Student: What chemical problem does this site on the SMI1/KNR4 family protein from Pseudomonadota pose for a nanobody?

Tutor: Its largely helical surface mixes aromatic and aliphatic side chains with acidic ones, so a binder has to cover greasy patches while accommodating charge. All structures and effects on binding here come from prediction, not laboratory measurement.

Student: The target sequence is: MHATDDECLAWWLACARAYAGLWEGHASQAGLAPSSRAELDALEQRLGCPLPPLLRAYHARIGALNLCENLCSVTQADLASIEPLRAAYPGIADILEDAQDADEQWQLVDQLVAFGDYLGNGNVWCFHRETGEVWYFDHDSAPMLTRMFSDVGGYLDALMYKCLLEVHEQEDDEDTLRRHLGDAIVDKWMY

The starting nanobody is: QVQLVESGGGLVQPGGSLRLSCAASGFDIGGYIFNWYRQVPGQGLEWVTSIGVFGITAYADSVKGRFTVSRDNPKSTVSLQMNSLKPEDTGVYYCMARYVFRRSEYHWGQGTQVTVSS

Predicted complex (target, then binder):
């Protein structure tokens, strides 16, 4: 773990605590629930691959952000929801039935592990088991798979920024966001 | 042309105080998280504190309650007030800025020496 990783985890924890404070007393409280080493080891054994190091560290130090249905989440409510994308959304077979590039998309799908949901609408965040890149699965709109971040750290930075906008009741500066994140991320995730 | 320049280091007795400054130029600092790191003699680089967008702060356990980070976006400066200094706080203190959305965009200053000596 590098010194910059310690900085990121401390920053993400500060953000997550600020966000969780908005939901104190709600039935869908966004509680922080760190996972044990044994639970994370069992998860990696079940997946047949390691978690990206920062995602593992996030779950060890901070834990799943339990969000109400109108907010994005870092991960599912528990580690059992972290699973291969093909298992997480079997309906991909119907989406790809008539696709011209179905074989190529299946090859990518089989590399993806779902680790977070977006608004509970069936779209999910995935990491690529070999590269650690973060992909977005969109069950409703083409393209079905979009590479959004080079790693989980970039995803967590963006997620925590969205959480802070909620905490401070601020609106995004869309032009600044598009310049730094690109249109695909802003269109798919920030709106 | 991005630059971070630290200042305010020096020699101080244990229990004393120093205020470090990090002056930023060549970019809009509003979307940046600012960090203080220190290189302690004989040890690796150590994260000390962060201040991010909207003024949210985080501190390493070793400095909590003694150090206070602040930012002044109109003046493009970040400051570190260090109180109750100990010999183990001796080191070169670096300012680092990273953009909130892209971890690979790190900007480092050249460092300022802090020496706490009895």
């Amino acid at each position: 773990m590098h010194a910059t990783d310690d900085e990121c985890l401390a920053w993400w924890l500060a953000c997550a605590r600020a966000y969780a404070g908005l939901w104190e007393g709600h039935a869908s409280q966004a509680g922080l629930a760190p996972s044990s080493r044994a639970e994370l080891d069992a998860l990696e054994q079940r997946l047949g691959c390691p978690l990206p190091p920062l995602l593992r560290a996030y779950h060890a130090r901070i834990g799943a952000l339990n969000l109400c249905e109108n907010l994005c989440s870092v991960t599912q409510a528990d580690l059992a929801s972290i699973e291969p994308l093909r298992a997480a959304y079997p309906g991909i077979a119907d989406i790809l039935e008539d696709a011209q590039d179905a074989d190529e998309q299946w090859q990518l799908v089989d590399q993806l592990v779902a680790f977070g949901d977006y608004l509970g609408n069936g779209n999910v965040w995935c990491f690529h088991r070999e590269t650690g890149e973060v992909w977005y699965f969109d069950h409703d709109s083409a393209p079905m798979l979009t590479r959004m971040f080079s790693d989980v750290g970039g995803y967590l930075d963006a997620l925590m920024y969205k959480c802070l906008l909620e905490v401070h009741e601020q609106e995004d500066d869309e032009d600044t966001l598009r310049r730094h994140l690109g249109d695909a991320i802003v269109d798919k995730w920030m709106y | 042309q991005v630059q971070l320049v630290e200042s305010g280091g020096g020699l101080v007795q244990p229990g004393g105080s120093l205020r470090l400054s990090c002056a930023a130029s060549g970019f809009d600092i509003g979307g940046y998280i600012f960090n203080w790191y220190r290189q302690v003699p004989g040890q690796g680089l150590e994260w000390v504190t962060s201040i991010g967008v909207f003024g949210i702060t985080a501190y390493a356990d070793s400095v909590k309650g003694r150090f206070t980070v602040s930012r002044d976006n109109p003046k493009s400066t970040v400051s570190l007030q260090m109180n109750s200094l100990k010999p183990e706080d001796t080191g070169v203190y670096y300012c680092m800025a990273r953009y909130v959305f892209r971890r690979s965009e790190y900007h480092w200053g050249q460092g300022t020496q802090v020496t706490v000596s009895s």

Numbering runs sequentially along each chain, without an antibody scheme. Taking this design as the reference, what do G31F in CDR1 and R103Y in CDR3 do together?

Tutor: They are predicted to strengthen binding, and both enter the reference. G31 has no steady contact, whereas F31 lies against the target's Y161, T176 and H180. Position 103 gives up a salt bridge to the target's D5 and packing on G153 and D157, and only grazes H180 and L181. The new aromatic packing could explain the gain, but this pairing cannot assign credit.

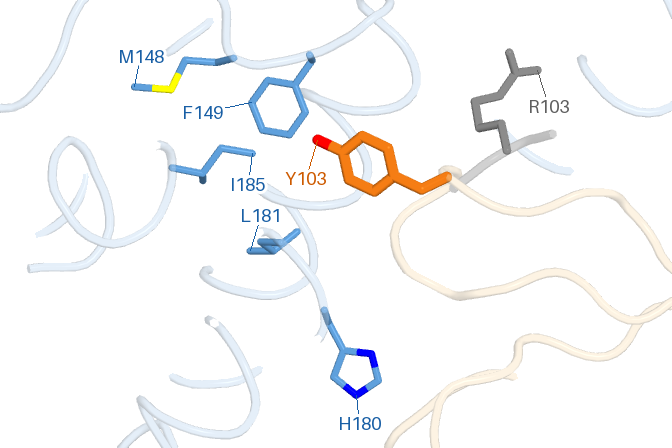
R103Y near target H180 and L181, with the old binder laid onto the new pose, the old side chain gray, the new one orange and target residues blue. Dashes in these pictures mark polar contacts in a single prediction; the text goes by what most predictions agree on, which may be fewer bonds.

Student: What about F54Y in CDR2?

Tutor: Computed binding goes down, so F54 stays. Both rings contact the target's L164, L165, H168 and Q170, leaving no obvious explanation. Perhaps the hydroxyl is costly to bury beside the leucines.

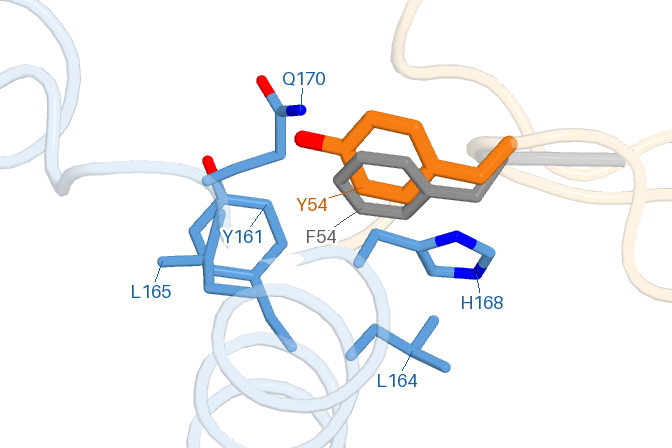
F54Y beside target L164, L165, H168 and Q170.

Student: How does Y103I fare with Y106V, both in CDR3?

Tutor: The candidate ranks lower and is dropped. I103 reaches the target's C8, but V106 loses the tyrosine's packing on T4, and framework Y37 loses target A3. A looser hold on that helix may matter, though either substitution could be responsible.

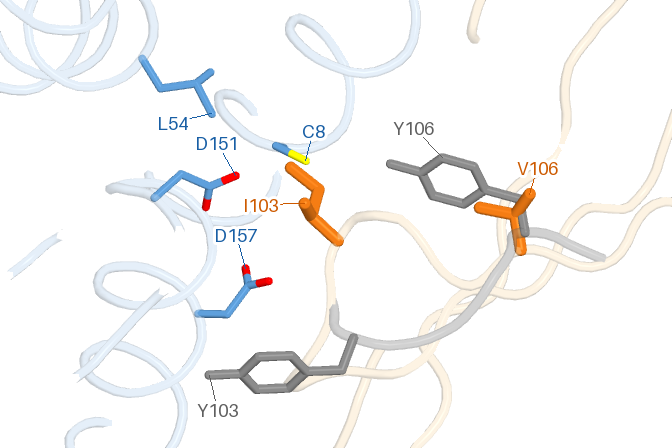
Y103I and Y106V with target C8, L54, D151 and D157, the old binder laid onto the new pose.

Student: And I33A in CDR1?

Tutor: It is predicted to be severely damaging. I33 rests on the target's W11, and with alanine no reliable bound arrangement emerges. A methyl group probably cannot replace isoleucine's cover of the indole ring.

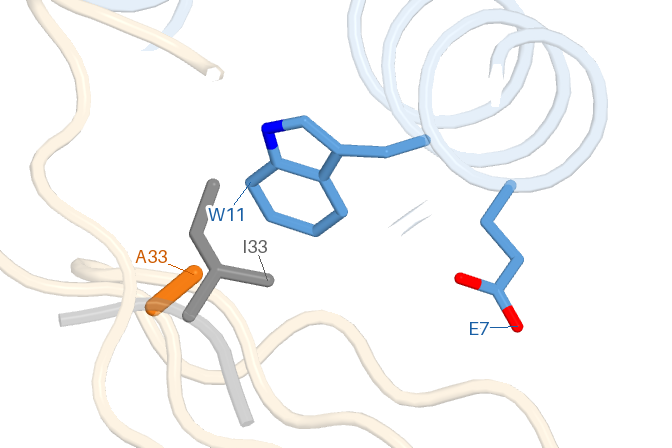
I33A near target E7 and W11.

Student: What does A58K do in CDR2?

Tutor: Computed binding falls sharply. A58 sits against the target's A10, while the lysine candidate cannot be placed with confidence. Contact between alanines suggests a close approach with little room for a long, charged chain.

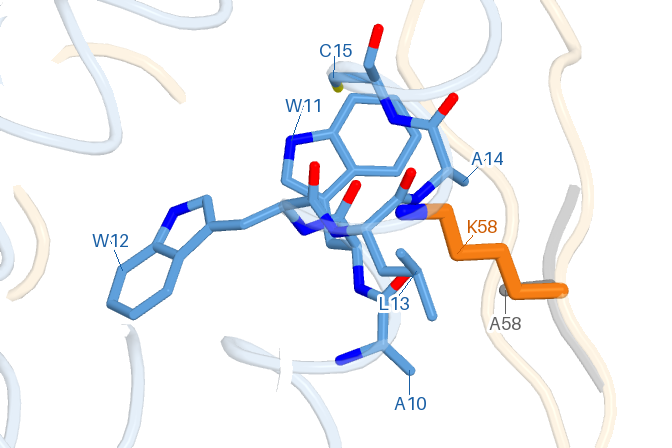
A58K near target A10, W11 and A14, with the variant laid onto the earlier design's pose.

Student: How about I29F in CDR1?

Tutor: It is predicted to be advantageous and joins the reference. Neither residue touches the target steadily, so contacts do not explain it. Phenylalanine may support the loop from within.

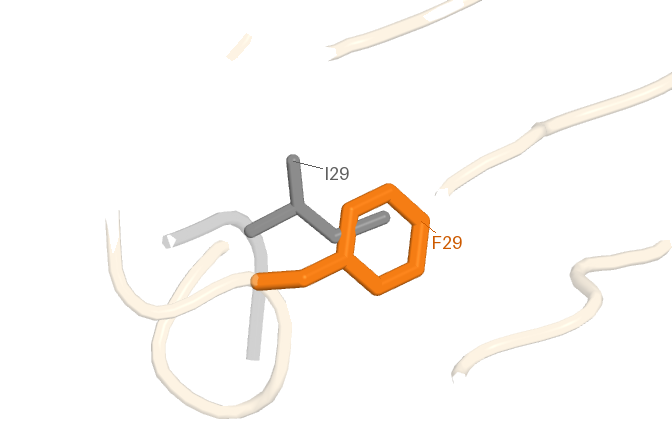
I29F, with no target residue close enough to be drawn.

Student: What if I33M is combined with F54Y?

Tutor: This candidate ranks far lower. Its pose is too uncertain to say what becomes of the binder's contacts with W11 and the L164 patch. F54Y alone has a milder predicted cost in an earlier reference, hinting that flexible methionine replaces branched isoleucine poorly, but I33M is not isolated.

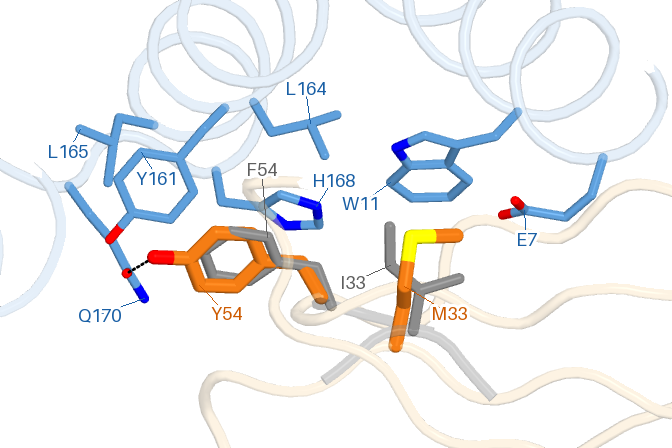
I33M and F54Y with target W11, L164, L165 and H168.

Student: What happens with F31T?

Tutor: It is predicted to weaken binding. Threonine only brushes the target's H180, losing the ring's packing on Y161 and T176. The binder's V53 also loses Y161, and F54 loses L165. A small polar residue seems to leave this region less well filled.

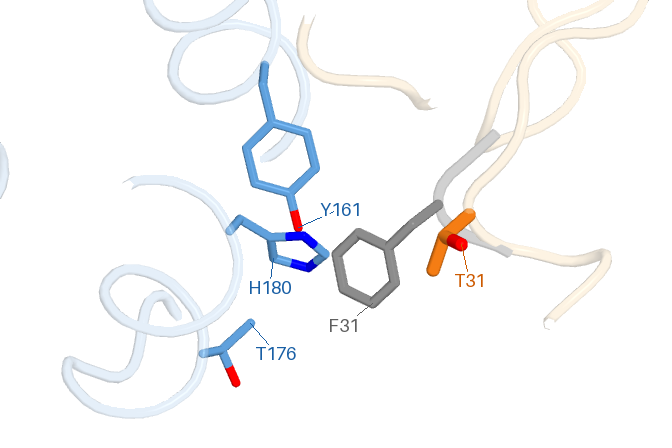
F31T beside target Y161, T176 and H180.

Student: And F54V?

Tutor: Computed binding drops steeply. Valine keeps the target's L164 and H168 but no longer reaches L165 or Q170. Alongside the tyrosine result, this suggests the patch suits a broad ring without a polar tip.

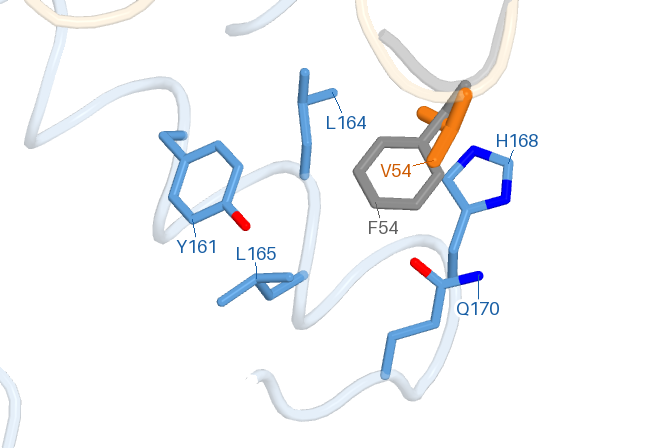
F54V beside target L164, L165, H168 and Q170.

Student: What does G52S do in CDR2?

Tutor: It is predicted to be highly damaging. Glycine barely meets the target's W11, whereas serine packs against it. The binder's V100 gains contact with W11 too, but I56 loses it. Even a small side chain may disturb the fit around that ring, or the loop may need glycine's backbone freedom.

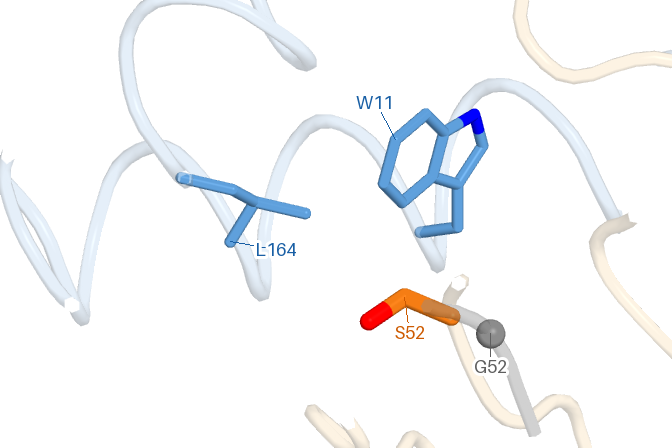
G52S near target W11 and L164.

Student: How does F31L compare?

Tutor: It is predicted to be tolerated, with no clear gain, so F31 stays. Leucine touches the target's Y161 and H180 only lightly and misses T176. Given threonine's result, hydrophobic bulk may matter more here than aromaticity.

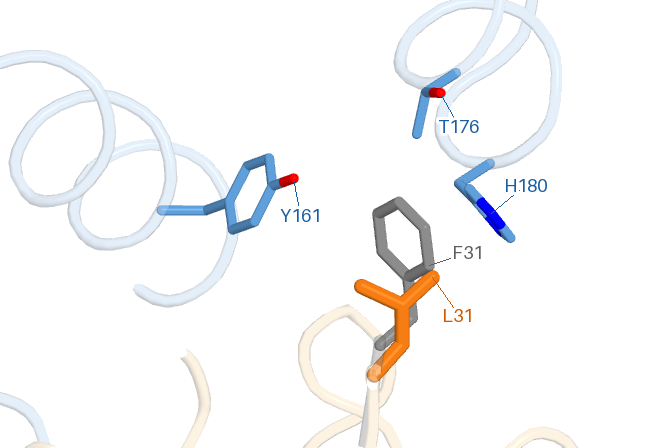
F31L beside target Y161, T176 and H180.

Student: What about Y99H in CDR3?

Tutor: Computed binding goes up, and H99 is carried forward. Both residues pack on the target's H180 and hydrogen-bond to it. The differences lie elsewhere: framework Y37 gains target E7, framework L45 gains A3, and Y103 forms a hydrogen bond to D5. The smaller ring may let the nanobody settle closer to that helix.

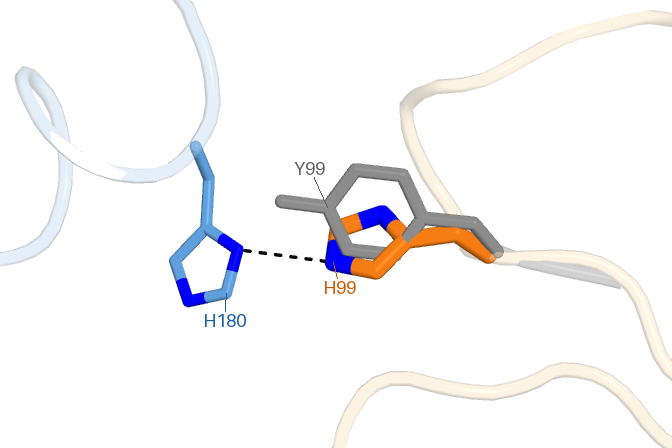
Y99H beside target H180.

Student: And Y106H?

Tutor: The candidate ranks higher and becomes the reference. Histidine keeps the packing on the target's T4, while the binder's Y103 switches its hydrogen bond from D5 to D151 and gains contact with G154. The benefit may therefore be indirect, through a better seat for Y103.

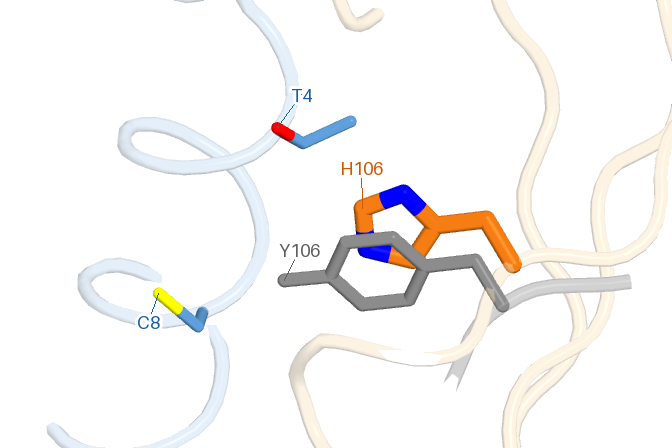
Y106H near target T4 and C8.

Student: What does H99N do?

Tutor: Computed binding is essentially unchanged, and H99 stays. Asparagine loses the hydrogen bond to the target's H180 and makes only glancing contact. That bond thus looks dispensable, and being more compact than tyrosine may count for more.

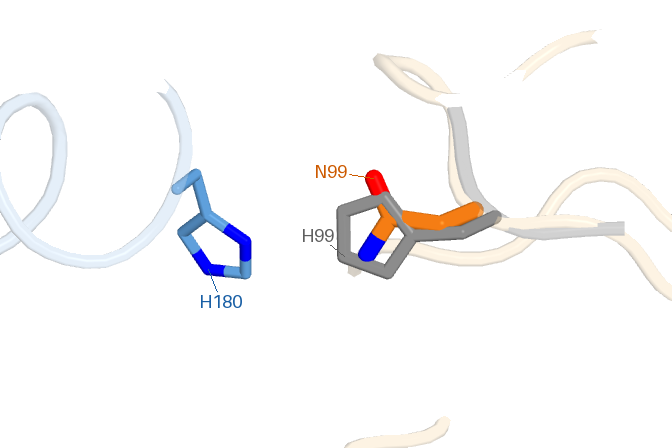
H99N beside target H180.

Student: What if Y103R restores the starting residue?

Tutor: That is predicted to weaken binding. Y103 now packs on the target's C8, L54, D151, G153 and G154, with a hydrogen bond to D151 and a backbone hydrogen bond to D157. Arginine forms salt bridges with both aspartates but loses C8 and L54, while framework L45 and W108 lose A3 and T4. Charge pairing apparently fails to repay the lost packing, so Y103 stays.

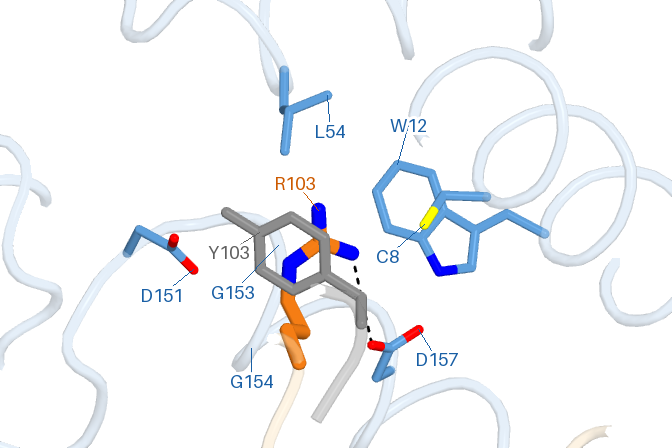
Y103R among target C8, L54, D151, G153, G154 and D157.

Student: How does I56T fare in CDR2?

Tutor: It ranks about level, so I56 is kept. Threonine preserves packing on the target's W11 and L164 and adds a hydrogen bond to H168. The binder's F54 gains Y161 while V53 loses W11. These gains and losses may cancel, with a branched side chain of either polarity fitting.

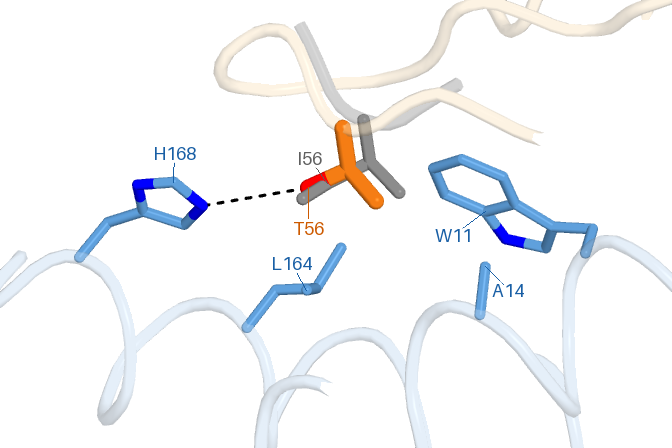
I56T near target W11, A14, L164 and H168.

Student: What about F101Y in CDR3?

Tutor: It is predicted to weaken binding greatly. Both rings sit among the target's A158, Y161, L177, H180 and L181. The binder's F31 gains D172 and Y103 gains packing on D157, but Y103 loses its hydrogen bond to D151 and W108 loses T4. This mostly nonpolar pocket probably accommodates a hydroxyl poorly, shifting the loop.

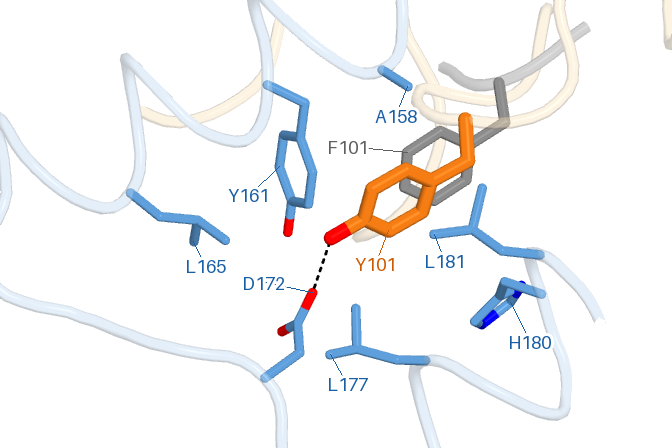
F101Y among target A158, Y161, L177, H180 and L181.

Student: And V100L, also in CDR3?

Tutor: The candidate ranks much lower, and V100 stays. Leucine still contacts the target's Y161, but framework L45 and W108 lose A3 and T4. The longer side chain may nudge the nanobody away from those residues.

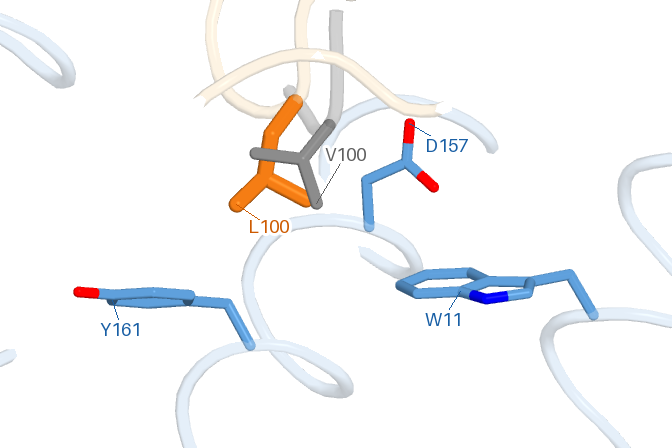
V100L near target W11, D157 and Y161.

Student: Which design comes out best overall?

Tutor: The one carrying I29F, G31F, Y99H, R103Y and Y106H. It ranks far higher than the start, with a confidently predicted interface. Its sequence is: QVQLVESGGGLVQPGGSLRLSCAASGFDFGFYIFNWYRQVPGQGLEWVTSIGVFGITAYADSVKGRFTVSRDNPKSTVSLQMNSLKPEDTGVYYCMARHVFRYSEHHWGQGTQVTVSS

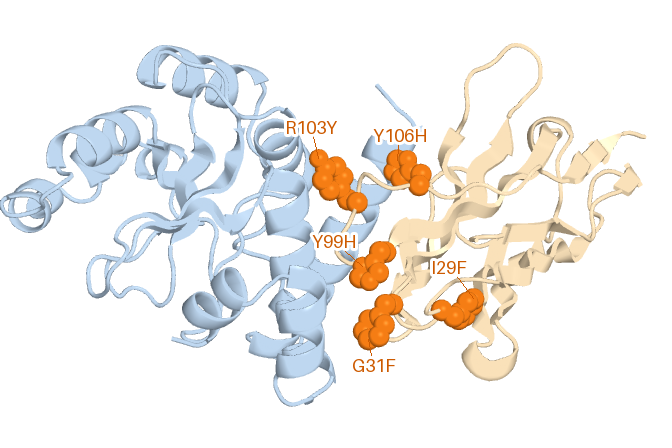
The final complex, with the target pale blue, the binder pale orange and side chains that differ from the start as orange spheres.

Student: So what does this target want from a binder?

Tutor: The predictions favor closely fitted hydrophobic packing. That means binder F101 in the pocket around target Y161, L177 and L181, F54 on the L164 and L165 patch, I33 on W11, and V100 against Y161. Position 31 suits phenylalanine or leucine, and F29 appears to help indirectly.

Among polar groups, they favor Y103 reaching target D151, histidine at 106 by T4, and histidine or asparagine at 99 by H180, while 56 accepts isoleucine or threonine. Binder R98 pairs with target E7 and D157, and the framework covers A3, T4, E7 and A10, though no substitution tests those binder residues.

The predictions favor keeping G52 and A58 small, and avoiding hydroxyls on the rings at 54 and 101, smaller residues at 33 and 54, leucine at 100, and arginine at 103 despite its salt bridges.